# Replacements in a minibinder against an Alteribacter N-acetyltransferase

The target is an N-acetyltransferase from Alteribacter.

Target sequence: MYKKNLEKLEHLKAALENNRYYQQPVIHHTAKKEPVLLSVFTSSHSTVFYLFTLTGKDYYQRHQMTVRIRGNTLYIIKMEFLNDDQYRKGYGCLLLEIAEEYAREYEIKKIVSHFSSEDIHNYNRNVAFYKKNDFSVYGLEAVKKIKIHKGNGSAEVKNPASVSMMEESKEIKEVPAD

Starting binder sequence: MTEAERRAIVRAAVGPPEKFDLAEQLERFFLVVGALEERLGPFDQATLSRLQRAFYEEYQRRKRQ

Predicted structure:
Amino acid sequence: MYKKNLEKLEHLKAALENNRYYQQPVIHHTAKKEPVLLSVFTSSHSTVFYLFTLTGKDYYQRHQMTVRIRGNTLYIIKMEFLNDDQYRKGYGCLLLEIAEEYAREYEIKKIVSHFSSEDIHNYNRNVAFYKKNDFSVYGLEAVKKIKIHKGNGSAEVKNPASVSMMEESKEIKEVPAD
Amino acid sequence: MTEAERRAIVRAAVGPPEKFDLAEQLERFFLVVGALEERLGPFDQATLSRLQRAFYEEYQRRKRQ
């Protein structure tokens, strides 16, 4: 099952390699070791992260997170919180990790998401989800401040706020030999 | 999205019989989807799943011809 699912994702990755609407296709793994395919589409107005997953024997399921940068803030404009089963698979957590990596790449100081209050069950789920991922939640707003590491005190590093985890080999270690 | 619109999208994505390599047809499918979503906004999961199912069914139907 894992090997067959990985083969299907590699097939999709190959199909998307030159697609301008699904850029930079790359296989990730969730915290539960499920292989998934990430791609991105950047337009003049926003960036959409697509996460492709497999559901049983059928077809690719696609999850999405739309973000927009304004000033030093990354806004999560849309993230579909799927049913309880998909939520428990770690897809949302992976997307928030990707948002943080993206924010660090652009030297963003914080991530902000506004979510709906039309349904008390969905509200409580969203609050728990964002708090689990180290966001502070105030009413309908979730905020995570991006901690900026000083590179060092050397004269070479004029703006230590630009030092990010993505410049380290950590990303290489996050792509396991699978 | 209506059934007729779904069929039109699938017909645009599935090419002539001499090109029934599934990977190539998937590439065409996602190019068509991407172009539509750029104009209309991303489809929700249910819509995408229905499109994918219709695409695969049409691909199989033409492959048998």
């Amino acid at each position: 099952m894992y090997k067959k699912n990985l083969e299907k994702l590699e097939h999709l990755k190959a199909a998307l390699e030159n697609n301008r609407y699904y850029q930079q296709p790359v296989i990730h793994h969730t915290a539960k070791k499920e292989p998934v395919l990430l791609s991105v589409f950047t337009s003049s107005h926003s960036t959409v992260f697509y996460l492709f997953t497999l559901t049983g024997k059928d077809y690719y399921q696609r999850h999405q997170m739309t973000v927009r940068i304004r000033g030093n803030t990354l806004y999560i404009i849309k993230m579909e919180f799927l049913n309880d089963d998909q939520y428990r698979k770690g897809y949302g957590c992976l997307l928030l990790e990707i948002a943080e990596e993206y924010a660090r790449e652009y030297e963003i100081k914080k991530i902000v998401s506004h979510f709906s209050s039309e349904d008390i069950h969905n509200y409580n789920r969203n609050v728990a989800f964002y708090k689990k991922n180290d966001f502070s939640v105030y009413g309908l707003e979730a905020v995570k401040k991006i901690k900026i590491h000083k590179g060092n005190g050397s004269a070479e590093v004029k703006n230590p706020a630009s030092v990010s985890m993505m410049e380290e080999s950590k990303e290489i270690k996050e792509v396991p030999a699978d | 999205m209506t059934e007729a619109e779904r069929r039109a999208i699938v017909r645009a994505a599935v090419g002539p019989p001499e090109k029934f390599d599934l990977a190539e047809q998937l590439e065409r499918f996602f190019l068509v989807v991407g172009a539509l979503e750029e104009r209309l906004g991303p489809f929700d999961q249910a819509t995408l799943s229905r499109l994918q199912r219709a695409f695969y069914e049409e691909y199989q139907r033409r492959k048998r011809q």

All structures and binding effects described here were computed, and none was measured.

## The binder's second helix, the loop and the third helix

The first mutant combined E27→R, A35→S and E37→Q in the binder's second helix. The starting design, serving as the current lead, could not be placed reliably on the target, so the old residues had no known partners. These replacements were predicted to disfavor binding. The mutant had no reliable placement either, leaving the cause open.

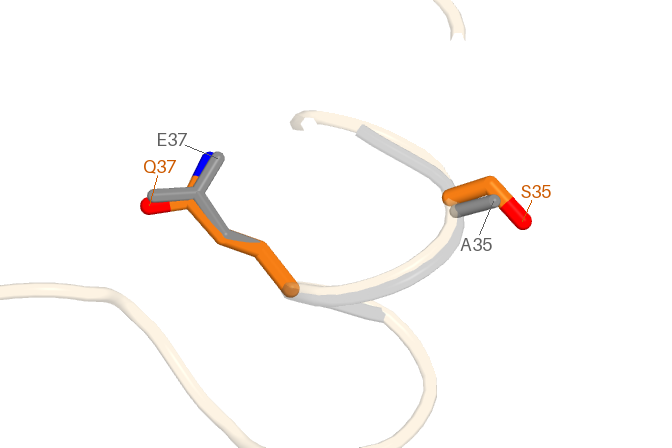
E37→Q and A35→S, with the old binder laid onto the new pose, old side chains gray and new ones orange; target residues would be blue, but none is near enough to draw. Here and below, any dashes link polar atoms that lie close in one sampled model; the text counts only contacts that most of the models share.

The next mutant paired E37→P with P42→Y and D44→K in the loop after the second helix, all positions without known contacts. The set was a predicted downgrade to binding, and the pose remained uncertain. Proline tends to disrupt helices, though its share of the loss could not be separated out.

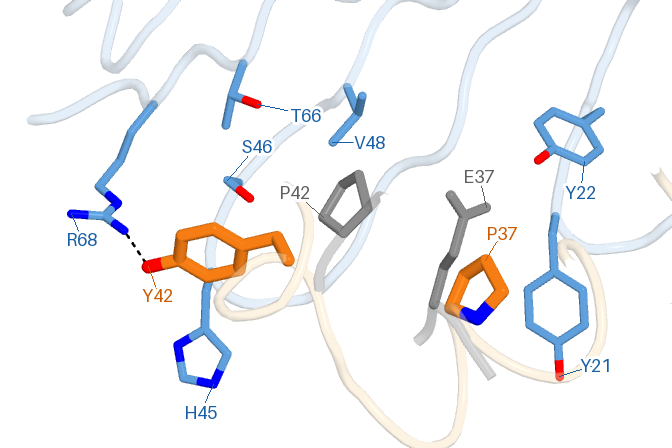
E37→P and P42→Y, with target residues including Y21, Y22 and V48.

E37→R, F43→M and Q45→L spanned the second helix, the loop and the third helix, again with no established partners. When they were made, predicted binding went down. No dependable contacts emerged to explain why.

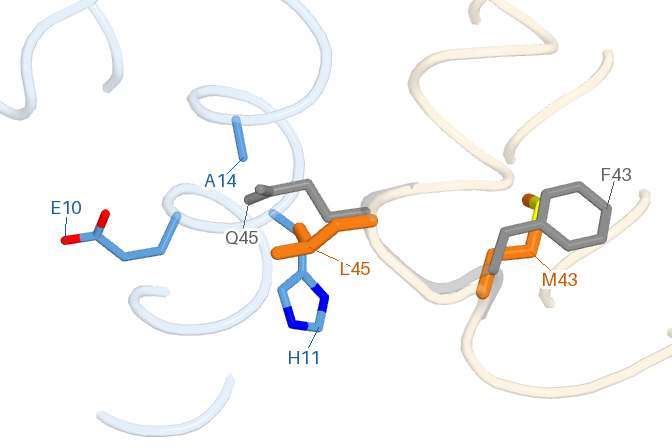
Q45→L and F43→M near target E10, H11 and A14, with the old binder laid onto the new pose.

L22→F and G34→E enlarged two residues of the second helix, while Q45→K added a positive charge to the third. None of the old residues had an assignable contact. In their presence, modelled binding appeared diminished, and the binder's position stayed unresolved.

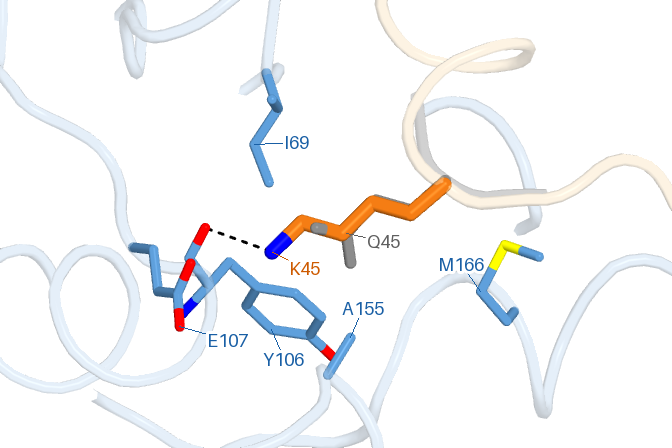
Q45→K near target residues including I69, Y106 and E107, with the old binder laid onto the new pose.

E37→S alone exchanged an acid with no known partner for a short, neutral side chain. It was expected to weaken binding. The missing charge may have mattered, but neither model was firm enough to show it.

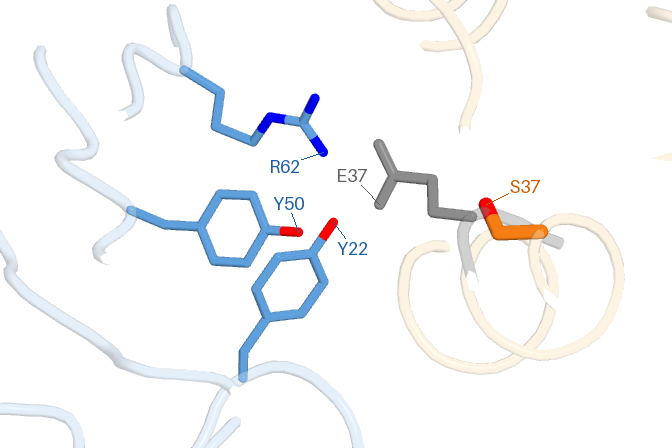
E37→S, with target Y22, Y50 and R62.

Another mutant put L22→P and G34→A in the second helix and Y56→F in the third, where contacts were likewise undefined. The combination disfavored binding in the prediction. Without a trustworthy pose, no single replacement could be blamed.

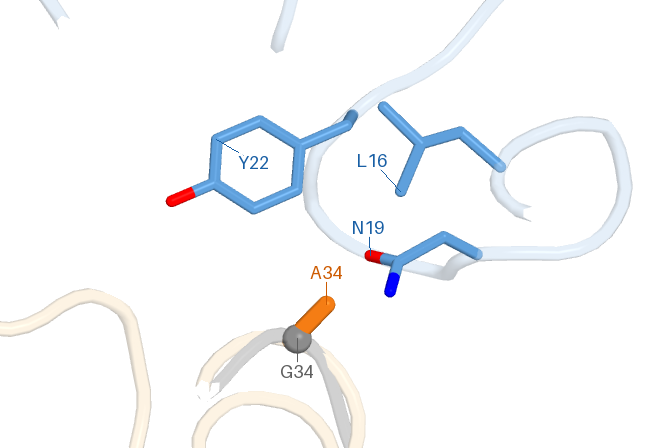
G34→A near target L16, N19 and Y22, with the old binder laid onto the new pose.

L22→I, F30→Y and E37→M all changed second-helix residues whose partners were unknown. They amounted to a computed downgrade. The mutant also lacked a convincing placement, and the starting design remained the current lead.

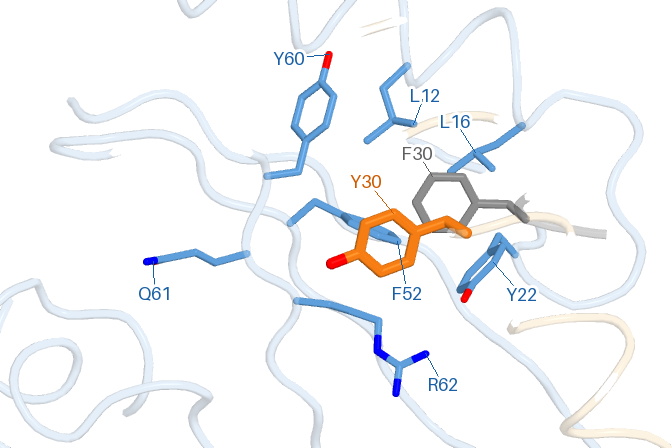
F30→Y, with target residues including L12, L16, F52 and Y60.

F43→L in the loop came with S49→R and Y56→I in the third helix, none replacing a residue with defined contacts. With these replacements, predicted binding went up sharply, and the binder took on a well-defined pose. Its R49 hydrogen-bonded to the backbone of target L82 and lay against that residue. Its I56 rested on target Y59, while L43 only grazed target Q64.

Arginine can plausibly reach a backbone carbonyl that serine cannot, and isoleucine offers a compact nonpolar surface to an aromatic ring. Either might have helped seat the helix, but the three replacements were not tested separately. All were carried forward in the current lead.

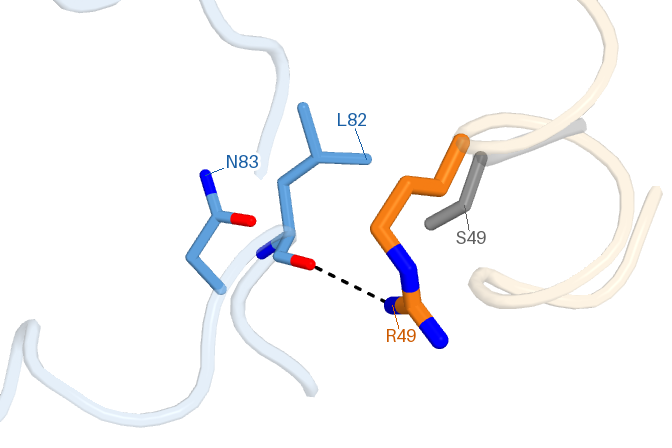
S49→R beside target L82 and N83, with the old binder laid onto the new pose.

## The contacts around target R20, Y21 and R62

E37→K reversed a charge in the second helix. In the current lead, E37 lay against target Y21 and formed a salt bridge with target R62. In the presence of lysine, predicted binding appeared greatly diminished, and the defined pose was lost. The likely reason was that an attraction to the target's arginine had become a repulsion.

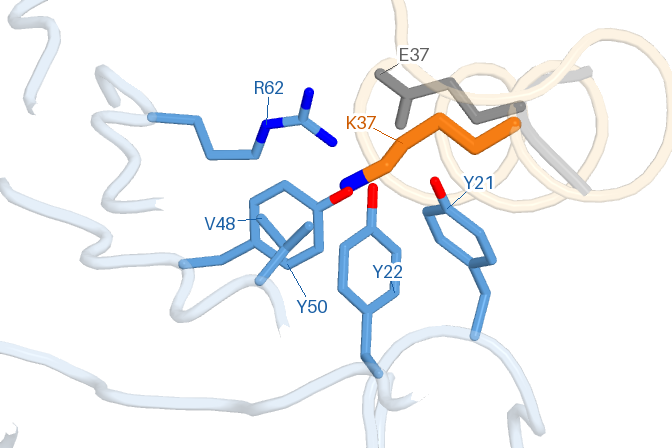
E37→K laid onto the earlier design's pose, with target residues including Y21, Y22 and R62.

L22→H, E38→W and P42→W were made together. Binder L22 had leaned on target D58 and Y59. Binder E38 had touched target R20 and Y21, forming a salt bridge with R20, and binder P42 had brushed target Y21 and V48. The mutant was expected to weaken binding severely and could not be placed reliably. Removing the salt bridge and adding two bulky rings were plausible causes, as was the more polar residue at position 22.

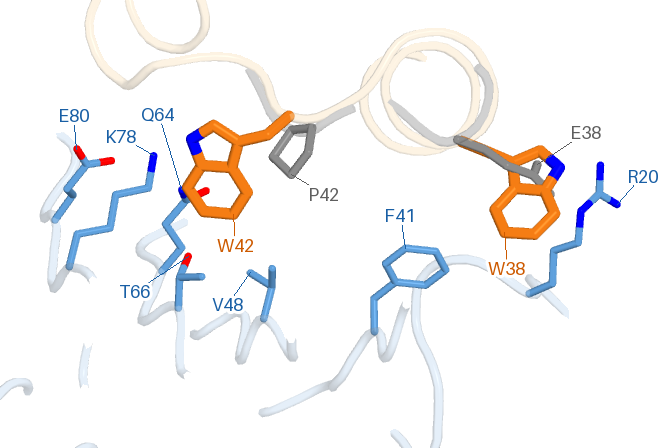
E38→W and P42→W laid onto the earlier design's pose, with target residues including R20, V48 and Q64.

## The edges of the interface and the target's helix

Q60→E made an acid of a third-helix residue that had no consistent contact with the target. This replacement was predicted to favor binding and joined the current lead. The binder's new E60 only skimmed target Y59, too little to explain the gain. An effect on overall charge or helix stability was possible.

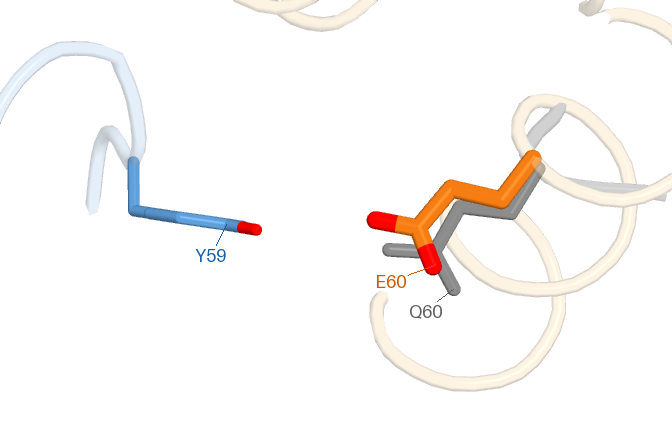
Q60→E, with target Y59.

R6→M, L31→V and R62→L changed one position in each binder helix. Only L31 had a steady contact, against L16 in a target helix. The set was a predicted upgrade to binding, and all three entered the current lead. The binder's V31 no longer packed against L16, but its backbone hydrogen-bonded to target N19. Binder M6 and L62 made no lasting contacts. The smaller valine may have let the helix settle closer, or losing two positive charges may have helped; this mutant could not distinguish the two.

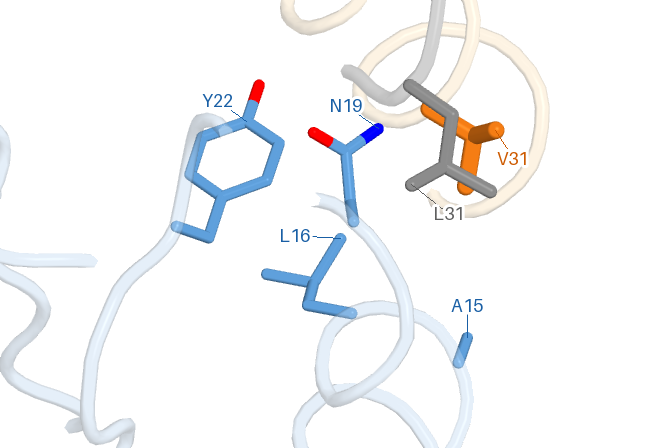
L31→V, with target A15, L16, N19 and Y22.

## The contacts along the target's strands and flanking loops

V31→K, E37→L and Q45→M altered three contact positions. The backbone of binder V31 had bonded to target N19, and binder E37 had engaged target Y21 and R62. Binder Q45 had hydrogen-bonded to the backbone of target R62 while lying against target Q64 and E80. With these replacements, computed binding went down steeply and no reliable pose remained. Leucine cannot form the salt bridge and methionine is a poor hydrogen-bond partner, so several losses may have added up.

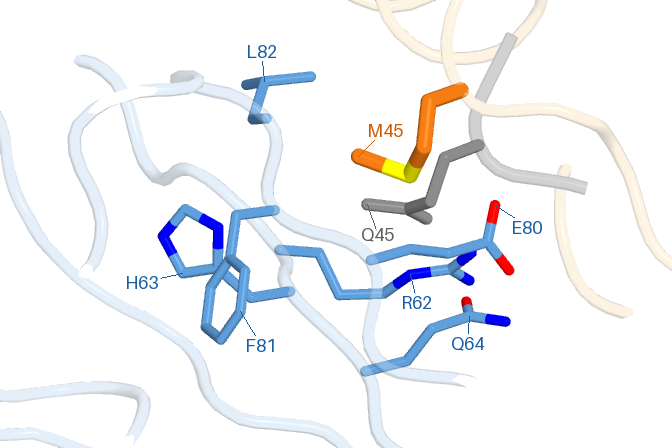
Q45→M, with target residues including R62, Q64 and E80.

E37→R was then made alone, replacing the glutamate that met target Y21 and paired with target R62. In its presence, modelled binding appeared far weaker, and the binder's placement became uncertain. Like lysine, arginine offered a long side chain with the opposite charge. Every mutant that gave up E37 had fared worse in the predictions, consistent with a need for the acid, although the earliest comparisons lacked reliable poses.

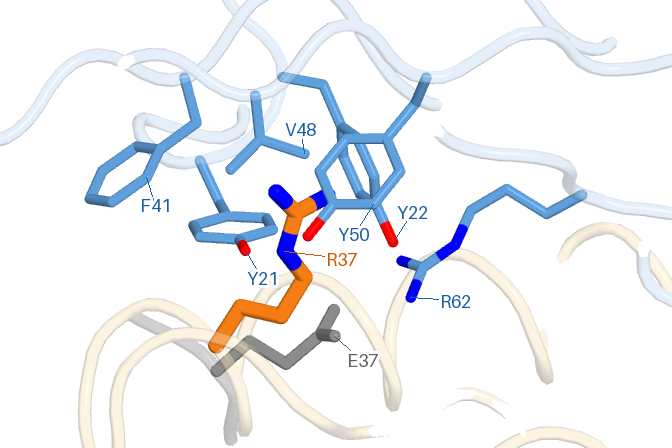
E37→R laid onto the earlier design's pose, with target residues including Y21, Y50 and R62.

V33→F enlarged a second-helix residue that made only glancing contact with target Y22 and R62. It was expected to weaken binding greatly, and the mutant had no well-defined pose. The ring probably needed more room than was available and may have disturbed the neighboring salt bridge. A light contact did not necessarily mean spare space.

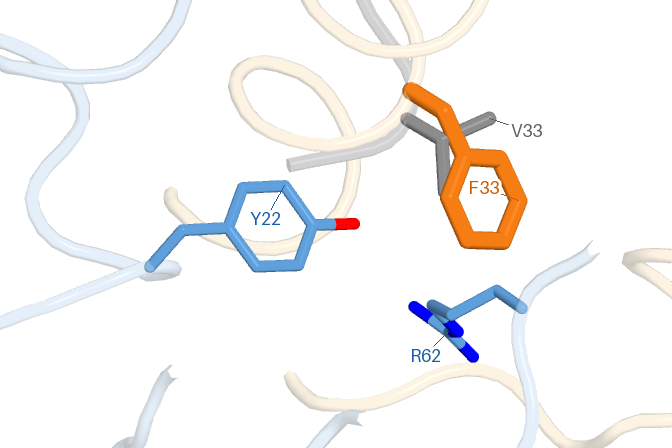
V33→F, with target Y22 and R62.

E27→D, Q45→E and L48→G formed another mutant. Binder E27 had lain against target H11 and L12, hydrogen-bonding to H11 and to the L12 backbone. Binder Q45 had bonded to the target R62 backbone beside Q64 and E80, and binder L48 had rested on target R62 and L82. Together the replacements strongly disfavored predicted binding, and the pose was no longer dependable.

Each had a plausible cost, though none was isolated. Aspartate has a shorter reach, glutamate would put a negative charge near target E80, and glycine removes a packing surface while loosening the helix.

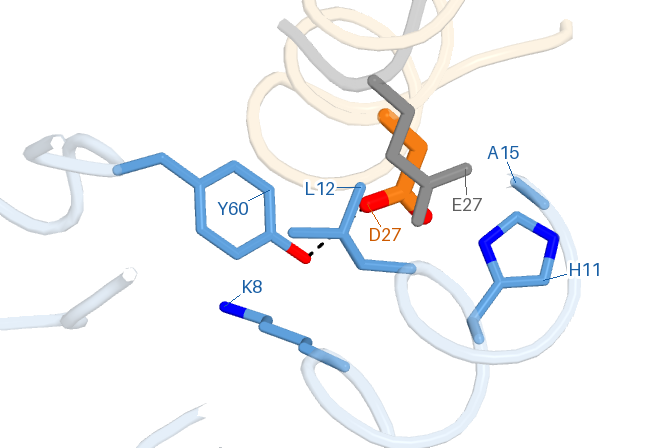
E27→D, with target residues including K8, H11 and L12.

V31→T, E38→A and Q45→W changed the binder residues that respectively met target N19, paired with target R20 and bonded to the target R62 backbone. The set was a large predicted downgrade, although the pose remained defined. Binder T31 only brushed target L16 and N19, and A38 kept contact with target Y21 but lost R20. Binder W45 lay against target E80 and L82, bonding to E80 through its own backbone and also to the backbone of target F81.

Elsewhere, binder A23 gained contact with target Y60 and binder A35 with target Y21, while binder E37 and L48 lost their packing against target Y21 and L82 respectively. The new contacts apparently could not make up for these losses, the missing R20 salt bridge and the lost hydrogen bonds to N19 and R62.

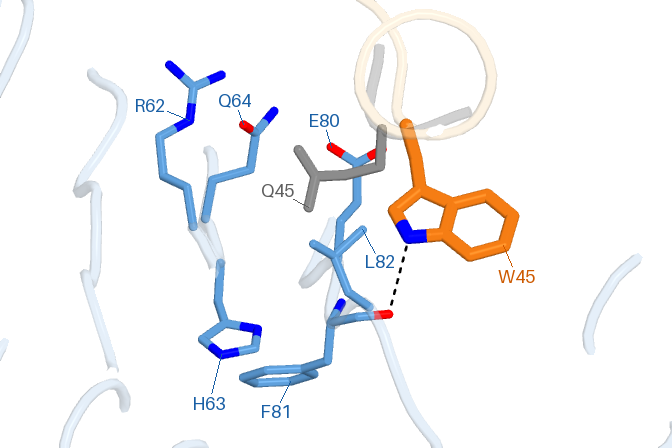
Q45→W, with target residues including R62, E80, F81 and L82.

## The whole interface

The best design carried R6→M, L31→V, F43→L, S49→R, Y56→I, Q60→E and R62→L. It was predicted to bind far better than the start, with a confidently modelled interface.

Final binder sequence: MTEAEMRAIVRAAVGPPEKFDLAEQLERFFVVVGALEERLGPLDQATLRRLQRAFIEEYERLKRQ

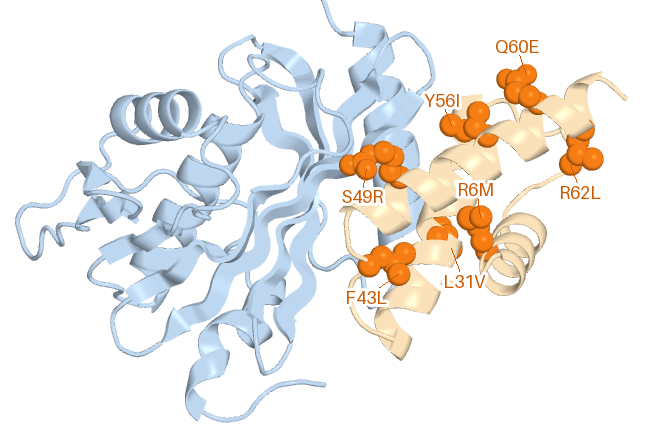
The final complex, with the target pale blue, the binder pale orange and side chains that differ from the start as orange spheres.

On the binder's second helix, the predictions favored acids facing the target's arginines: E37 for R62 and, on less direct evidence, E38 for R20. Binder E27 supplied a long polar side chain to target H11 and L12. Nonpolar binder residues covered the target's strands and an adjoining loop, with L22 and A23 on D58, L26 on Y59 and Y60, and F30 on F52 and R62. The backbones of binder F30 and G34 bonded to target Y22, and that of V31 to target N19, a close approach that probably suited small residues at 31, 33 and 34.

On the third helix, the favored design used polar side chains to reach the target's backbone: Q45 to R62, R49 to L82 and Q52 to Y60. Aliphatic side chains completed the surface, with binder L48 against target R62 and L82, and binder I56 against target Y59. An acid at binder position 60 was also favored, for unclear reasons.

The predictions argued most clearly against a positive charge at binder position 37 and a bulky ring at 33. Mutants that replaced binder E27, E38, Q45 or L48 also fared poorly, but always alongside other replacements, so the case for keeping each of those was less certain.